Designing a minibinder for a winged helix-turn-helix protein

The target is a winged helix-turn-helix domain-containing protein from Hyphomicrobiales, or possibly one domain of it.

Target sequence: MQFRLLEALMQKPEIVWSRQELIDAVWGQGAIVEPRTVDIHIGHIRRALARYGPNLVRTVQGWGYALDRSAAPLQ

Starting minibinder: SPEEKVLAIAANLLIKFLANPKIDAKSVIAEATSEVNRVAAGDPELERDGDRLLEVMRRRVEEEAAKRAQ

Co-folded model of the target and the binder:
């Protein structure tokens, strides 16, 4: 599940995805998935990224999640 | 874990490319492919998941490279 969620985020980097948009993209249109399920999987992705580099997933309070270009080092 | 490593490789190299216009598109795709294949070697399910992530990464890198060329 983390792979499909990351695939979705990578399709539109820096674009903020709502929890419902991620549910539709990953589980399918009309899937009955609690928004908390998205939060749990995002948490796993964050931990994976933090082990091997910068945390690239940004929480946008009240809106959702994005991959964050600005977290990448300037080099 | 190998799963977490594959996730991190794909995401980090994509964002690195997008943030730095000096990074060569073919080079970053080659690096990501080599590292994901090394980590996923011997695990067919992880190889399939890694290939899917690499395909998404490749599309985004190529789209951005085309924009930079225009």
């Amino acid at each position: 599940m983390q792979f499909r969620l990351l695939e979705a985020l990578m399709q539109k980097p820096e674009i903020v995805w709502s929890r419902q948009e991620l549910i539709d993209a990953v589980w399918g249109q009309g899937a009955i998935v609690e928004p908390r399920t998205v939060d749990i999987h995002i948490g796993h992705i964050r931990r994976a990224l933090a082990r091997y580099g910068p945390n690239l997933v940004r929480t946008v309070q009240g809106w959702g999640y994005a991959l964050d270009r600005s977290a990448a080092p300037l080099q | 874990s190998p799963e977490e490593k594959v996730l991190a490789i794909a995401a980090n190299l994509l964002i690195k490319f997008l943030a730095n216009p000096k990074i060569d598109a073919k080079s970053v795709i080659a690096e990501a492919t080599s590292e994901v294949n090394r980590v996923a070697a011997g695990d067919p399910e992880l190889e399939r998941d890694g290939d899917r992530l690499l395909e998404v990464m490749r599309r985004r890198v190529e789209e951005e490279a085309a924009k930079r060329a225009q």

All structures and binding outcomes here are computed predictions, not measurements.

What does E4P, near the start of the binder's first helix, do?

Result: Predicted binding is improved. E4 rests against target A48 and forms a salt bridge with target R51. Proline keeps the A48 contact but gives up the bridge, so the contacts don't explain the gain. Proline often suits the first turn of a helix and may steady it here. This mutant becomes the running best.

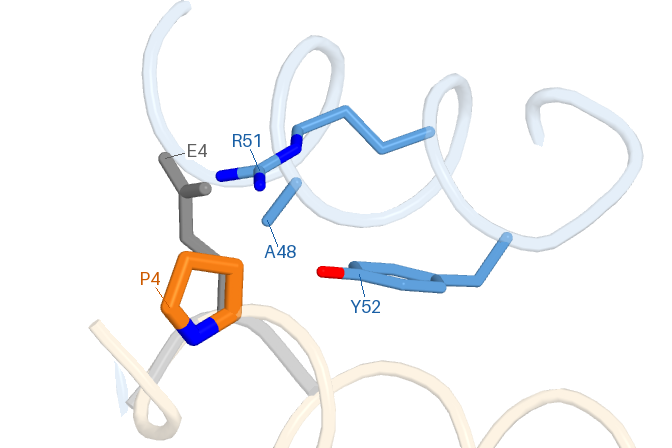
E4P beside target A48, R51 and Y52, with the old side chain gray, the new one orange and target residues blue. Only one of the repeated predictions is pictured each time, with dashes for its possible hydrogen bonds; only those that persist from model to model count as bonds in the text.

Does reversing a charge in the binder's third helix with D49K matter?

Result: Predicted binding is essentially unchanged. Aspartate and lysine both lie against target F3, and neither forms a salt bridge with the target, which suggests that charge matters little here. D49 stays.

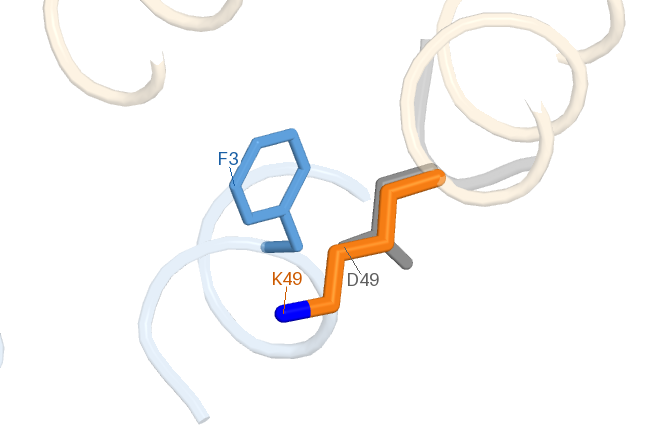
D49K next to target F3.

What happens with L14A in the binder's first helix?

Result: Predicted binding is much weaker. L14 meets target M10, and with alanine the binder can no longer be placed reliably. Leucine probably supplies nonpolar bulk against the methionine that a methyl group cannot, though it may also support the binder's own fold. L14 is kept.

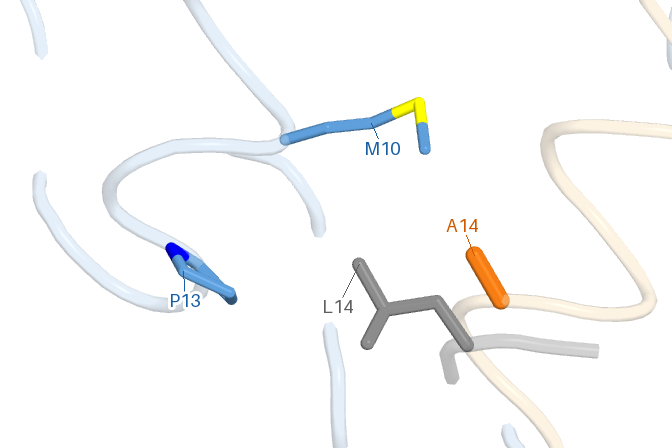
L14A with target M10 and P13.

How does N12R, also in the first helix, fare?

Result: The mutant is a better predicted binder. N12 touches only target L56. Arginine keeps that contact, adds target Y52, G53 and P54, and hydrogen-bonds to the backbone of target L49, Y52, G53 and P54. Its length and multiple donors likely suit the carbonyls exposed where the target helix turns into a loop. N12R joins E4P in the running best.

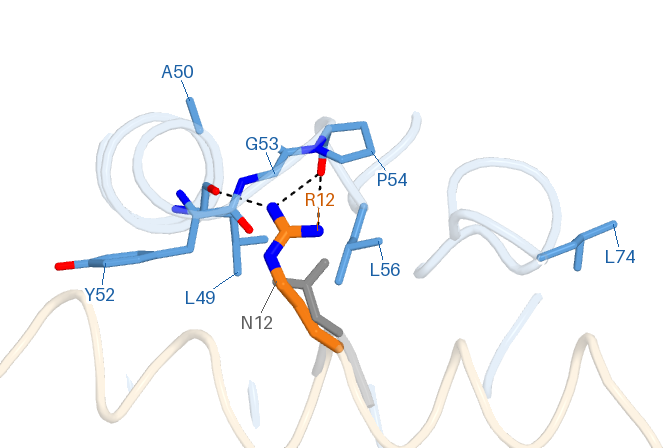
N12R among target L49, Y52, G53, P54 and L56.

What about I15M, one helical turn further along the binder?

Result: Predicted binding stays about level. I15 sits against target L56, L67, D68, R69 and A72. Methionine keeps the first three and trades the others for target P13, while binder L18 loses a hydrogen bond to the backbone of target R69. Gains and losses may cancel. The running best retains I15.

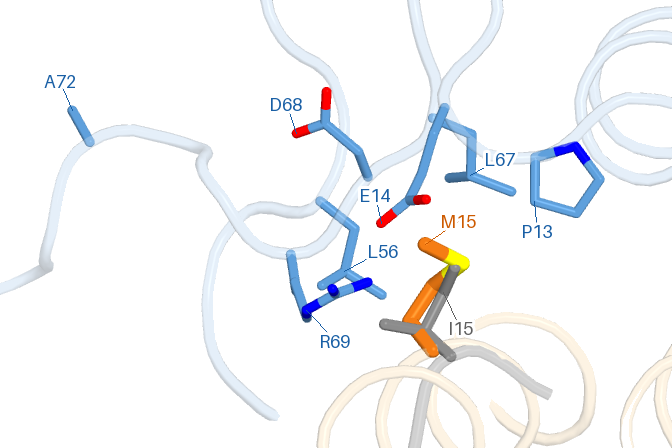
I15M with target P13, L56, L67, D68, R69 and A72.

How does the binder respond to L7I, R12K, L18R and L53E together?

Result: Predicted binding is sharply reduced, and no dependable binding arrangement emerges. In the running best, L7 and L53 both cover target F3 and L6, and L18 meets target P13. Putting charges at two of these nonpolar positions could be costly, as could lysine's smaller hydrogen-bonding reach at position 12. The effects can't be separated, and none of the replacements is kept.

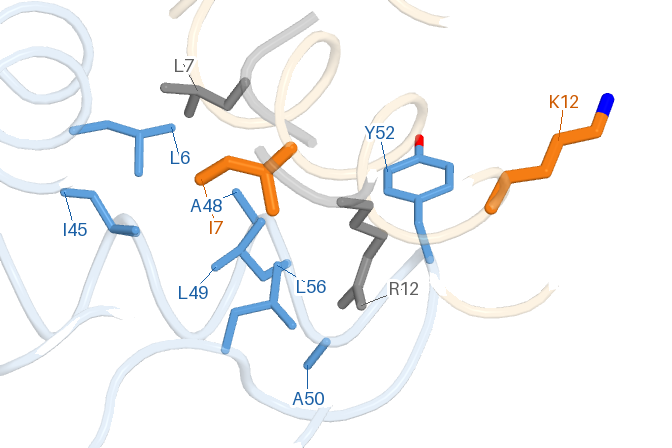
R12K and L7I, laid onto the earlier design's pose, near target L6, A48, L49, Y52 and L56.

What if binder position 4 changes again, with P4M?

Result: This mutant scores far below the running best. P4 now touches target A48 and R51, while methionine reaches only A48. Binder L7, L46 and L53 also lose contact with target Q2, F3 and L6, respectively. Since proline outdoes both glutamate and methionine, its rigidity may help seat this end of the binder. P4 remains.

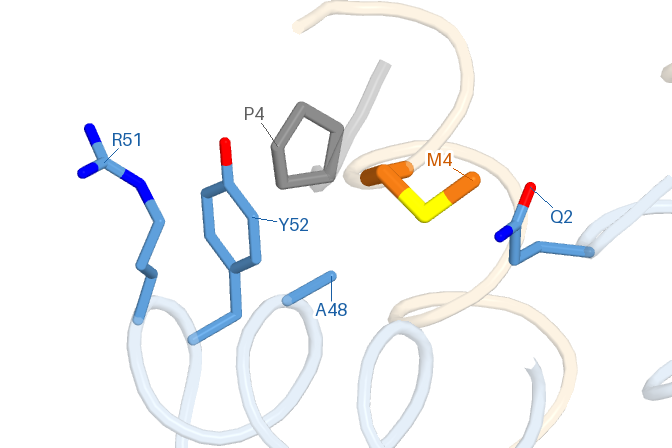
P4M beside target Q2, A48, R51 and Y52.

What comes of combining E3D, D49E, L53G and V56L in the binder?

Result: Predicted binding is far weaker. D3 gains a salt bridge with target R51, but positions 3, 49 and 53 all leave target F3, as does binder V6. G53 merely grazes target M10, and L56 keeps target E7 while losing M10 and Q11. Uncovering so much nonpolar surface plausibly outweighs the new bridge, though no single replacement can be blamed. The set is dropped.

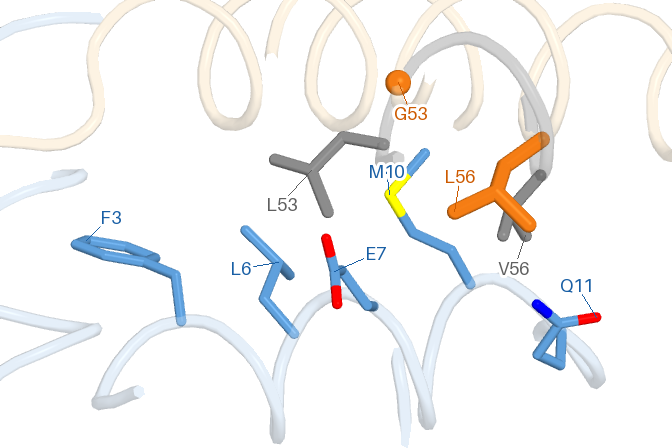
V56L and L53G facing target F3, L6, E7, M10 and Q11.

Does swapping isomers with I15L affect the binder?

Result: The mutant is a poorer predicted binder. Leucine still meets target L56, L67 and R69 but loses D68 and A72, and binder P4 slips off target R51. Isoleucine and methionine both reach target D68 and fare better, so shape seems to count here as well as hydrophobicity. I15 stays.

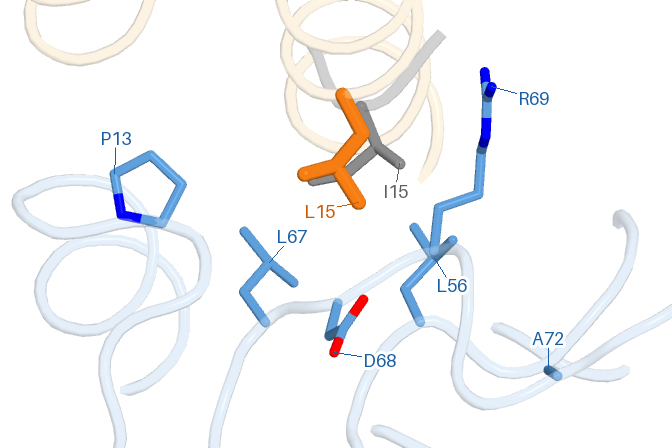
I15L with target L56, L67, D68, R69 and A72.

What follows from the binder replacements L18Y, A19E, N20G and R52K?

Result: Predicted binding drops steeply, leaving no trustworthy model of the complex. L18 had touched target P13 and R69, and A19 had brushed R69. N20 had no lasting target contact, and R52 sat near the like-charged target R4. Tyrosine may fit poorly in leucine's place, or glycine may loosen the binder's loop, but the cause is unresolved. The running best stands.

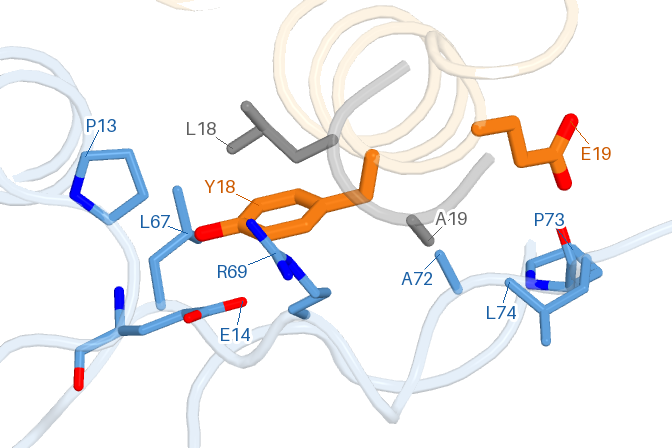
L18Y and A19E, laid onto the earlier design's pose, near target P13, E14, L67 and R69.

How do L7R, R12N, K16E and D49K work together in the binder?

Result: The mutant is a much poorer predicted binder, and its placement is uncertain. D49K was neutral alone, and K16 only skimmed target A72. Likelier causes are R12N, which undoes an earlier gain, and L7R, which puts a charge where leucine met target F3 and L6. Nothing is carried forward.

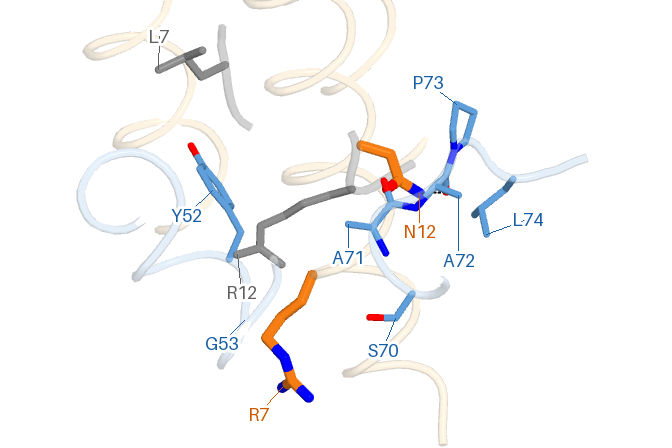
R12N and L7R with target Y52, G53 and S70 through L74.

What does V56L do on its own in the binder's third helix?

Result: Predicted binding is greatly reduced. Leucine touches the same target residues as valine, namely E7, M10 and Q11. Elsewhere, binder V6 loses target F3, L7 loses target Q2, and P4 trades target R51 for Y52. The larger side chain may nudge the binder out of position, and it could account for some of the loss in the earlier mutant containing V56L. Valine is retained.

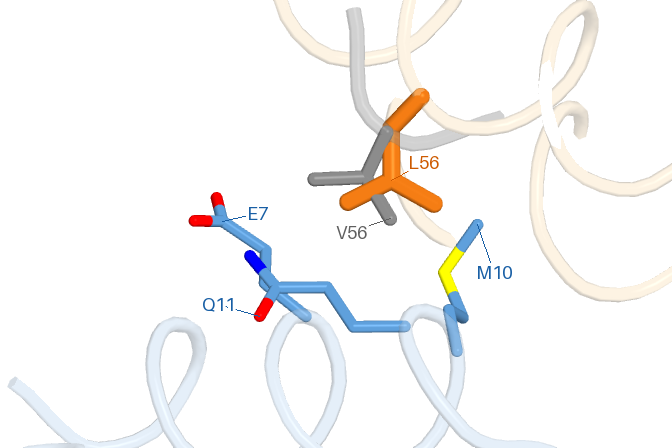
V56L against target E7, M10 and Q11.

Where do R12A, D49E, V56T and R60V leave the binder?

Result: It scores well below the running best. A12 loses all of arginine's hydrogen bonds and only brushes target L56. V60 still touches target Q11 and P13 but lacks R60's hydrogen bond to the Q11 backbone. E49 stays on target F3, and T56 keeps valine's contacts while adding a hydrogen bond to target E7. The lost backbone bonds are a plausible cause, though untested separately here. These replacements are discarded.

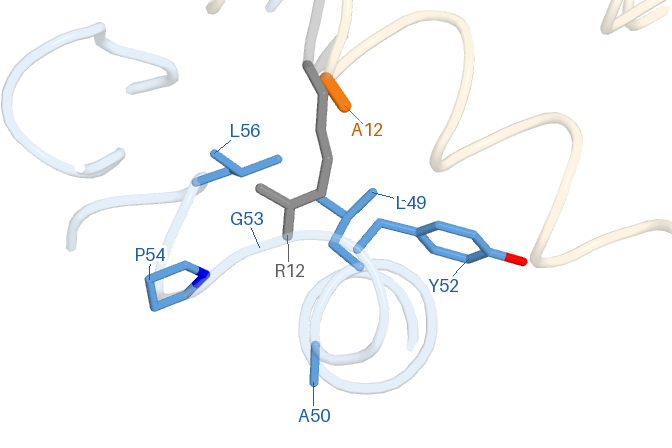
R12A with target L49, Y52, G53, P54 and L56.

What is the effect of N20I, R52Q, R59Y and R60S on the binder?

Result: Predicted binding is much weaker, with no convincing fit to the target. N20 and R59 had no persistent target contacts, and R52Q removes a charge near target R4. Serine may be too short to stand in for R60 at target Q11 and P13, but the contacts don't settle the cause. The running best is unchanged.

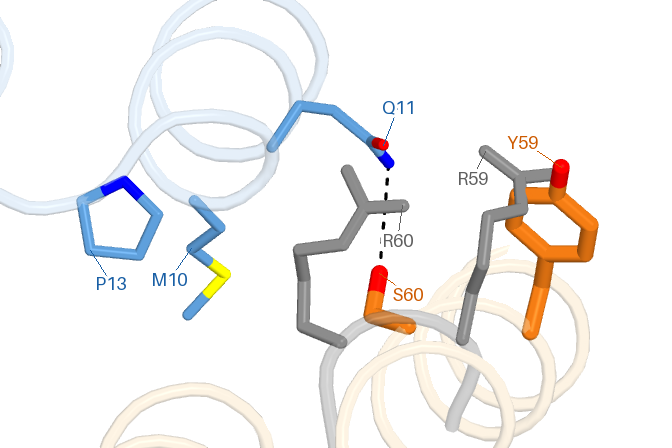
R60S and R59Y near target M10, Q11 and P13.

How does a binder with K5E, L7M, A10Q and L53D perform?

Result: It scores far below the running best and cannot be positioned with confidence. K5 had rested on target Y52, L7 and L53 on target F3 and L6, and A10 lightly on target M10. Aspartate seems ill-suited to the nonpolar surface under position 53, though any of the replacements could contribute. None is adopted.

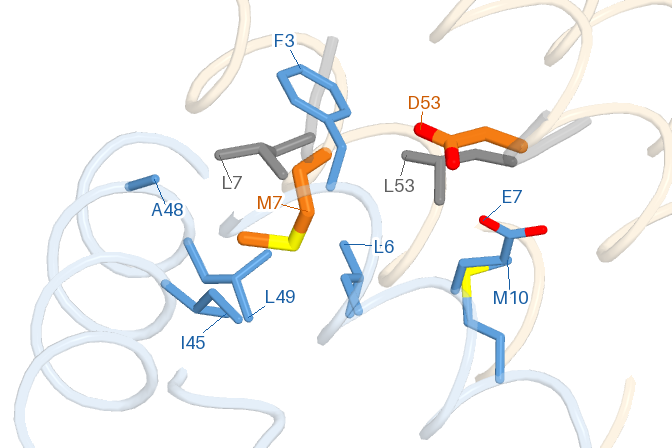
L7M and L53D, laid onto the earlier design's pose, with target F3, L6, E7 and M10.

What about the binder replacements K5F, V6I, A8L and D49W?

Result: Predicted binding is heavily reduced, and the complex has no reliable model. K5 and A8 had contacted target Y52, while V6 and D49 contacted target F3. Adding bulk around both aromatic rings at once may crowd the interface. The original residues stay.

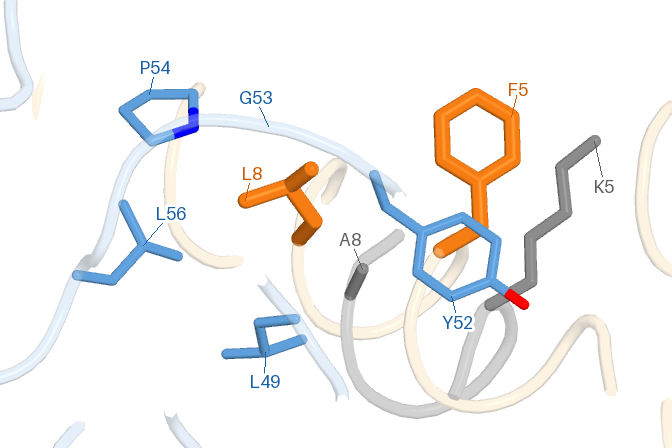
A8L and K5F beside target L49, Y52, G53, P54 and L56.

What happens when the binder takes I15V, L18W, L46W and R60Y?

Result: The mutant is a far poorer predicted binder. It shifts across the target, with V15 moving to target Y52 and G53, W18 to L56 and R69, and Y60 to M10, P13 and L67. W46 stays on target F3. Binder E3 gains hydrogen bonds to the target backbone, but P4 and K5 lose their contacts. The new rings may not fit the earlier arrangement, and the set is left behind.

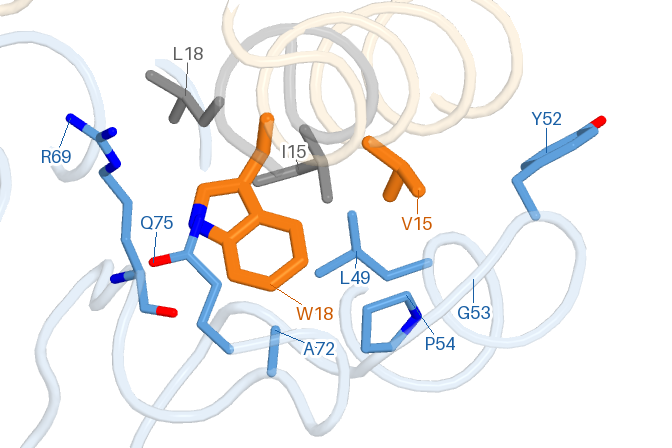
I15V and L18W, with the old binder laid onto the new pose, near target Y52, G53, P54 and R69.

What do L7M, I15M, R60N and E62L do to the binder?

Result: Predicted binding is stronger. M7 keeps target Q2, F3 and L6 but loses A48. M15 holds target L56, L67 and D68, trading R69 and A72 for P13 and E14. N60 stays against target P13 and hydrogen-bonds to the backbone of M10 instead of Q11. Position 62 has no stable target contact either way. I15M was neutral alone and L7M also appeared in a much poorer mutant, so the credit belongs to the combination, which becomes the running best.

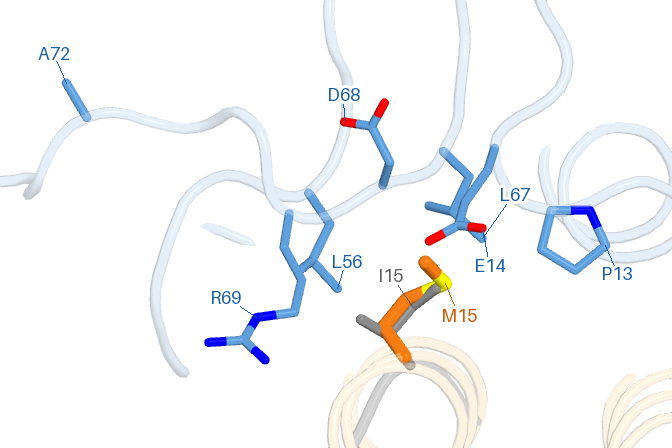
I15M with target P13, E14, L56, L67, D68, R69 and A72.

The best design overall carries E4P, L7M, N12R, I15M, R60N and E62L. Its predicted binding is far stronger than the starting design's, and its interface is modelled with confidence.

Final minibinder: SPEPKVMAIAARLLMKFLANPKIDAKSVIAEATSEVNRVAAGDPELERDGDRLLEVMRRNVLEEAAKRAQ

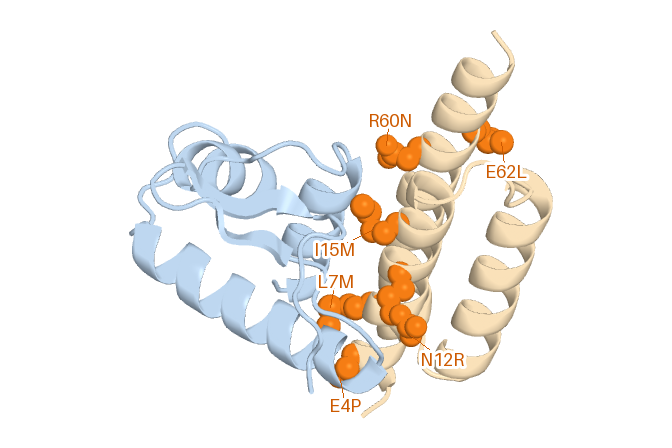
The whole final complex, with the target pale blue, the binder pale orange and side chains that differ from the start as orange spheres.

For this target, the predictions favor close-fitting nonpolar side chains from the binder's first and third helices. Leucine or methionine at position 7, along with V6, L46 and L53, covers the patch around target F3 and L6. L14 and the compact V56 meet target M10, while isoleucine or methionine at position 15 fits against target L56 and L67. Around these, the predictions favor proline at position 4 and arginine at position 12, where it bonds to the backbone at target Y52. Position 60 carries a hydrogen-bond donor, arginine or asparagine, that reaches the backbone at target Q11 or M10. Position 49 accepts either charge.

The predictions disfavor alanine at binder position 14, methionine at 4, and leucine at 15 or 56. On the less certain evidence of combined replacements, they also argue against a charge at 7, acidic residues or glycine at 53, and adding several bulky side chains at once.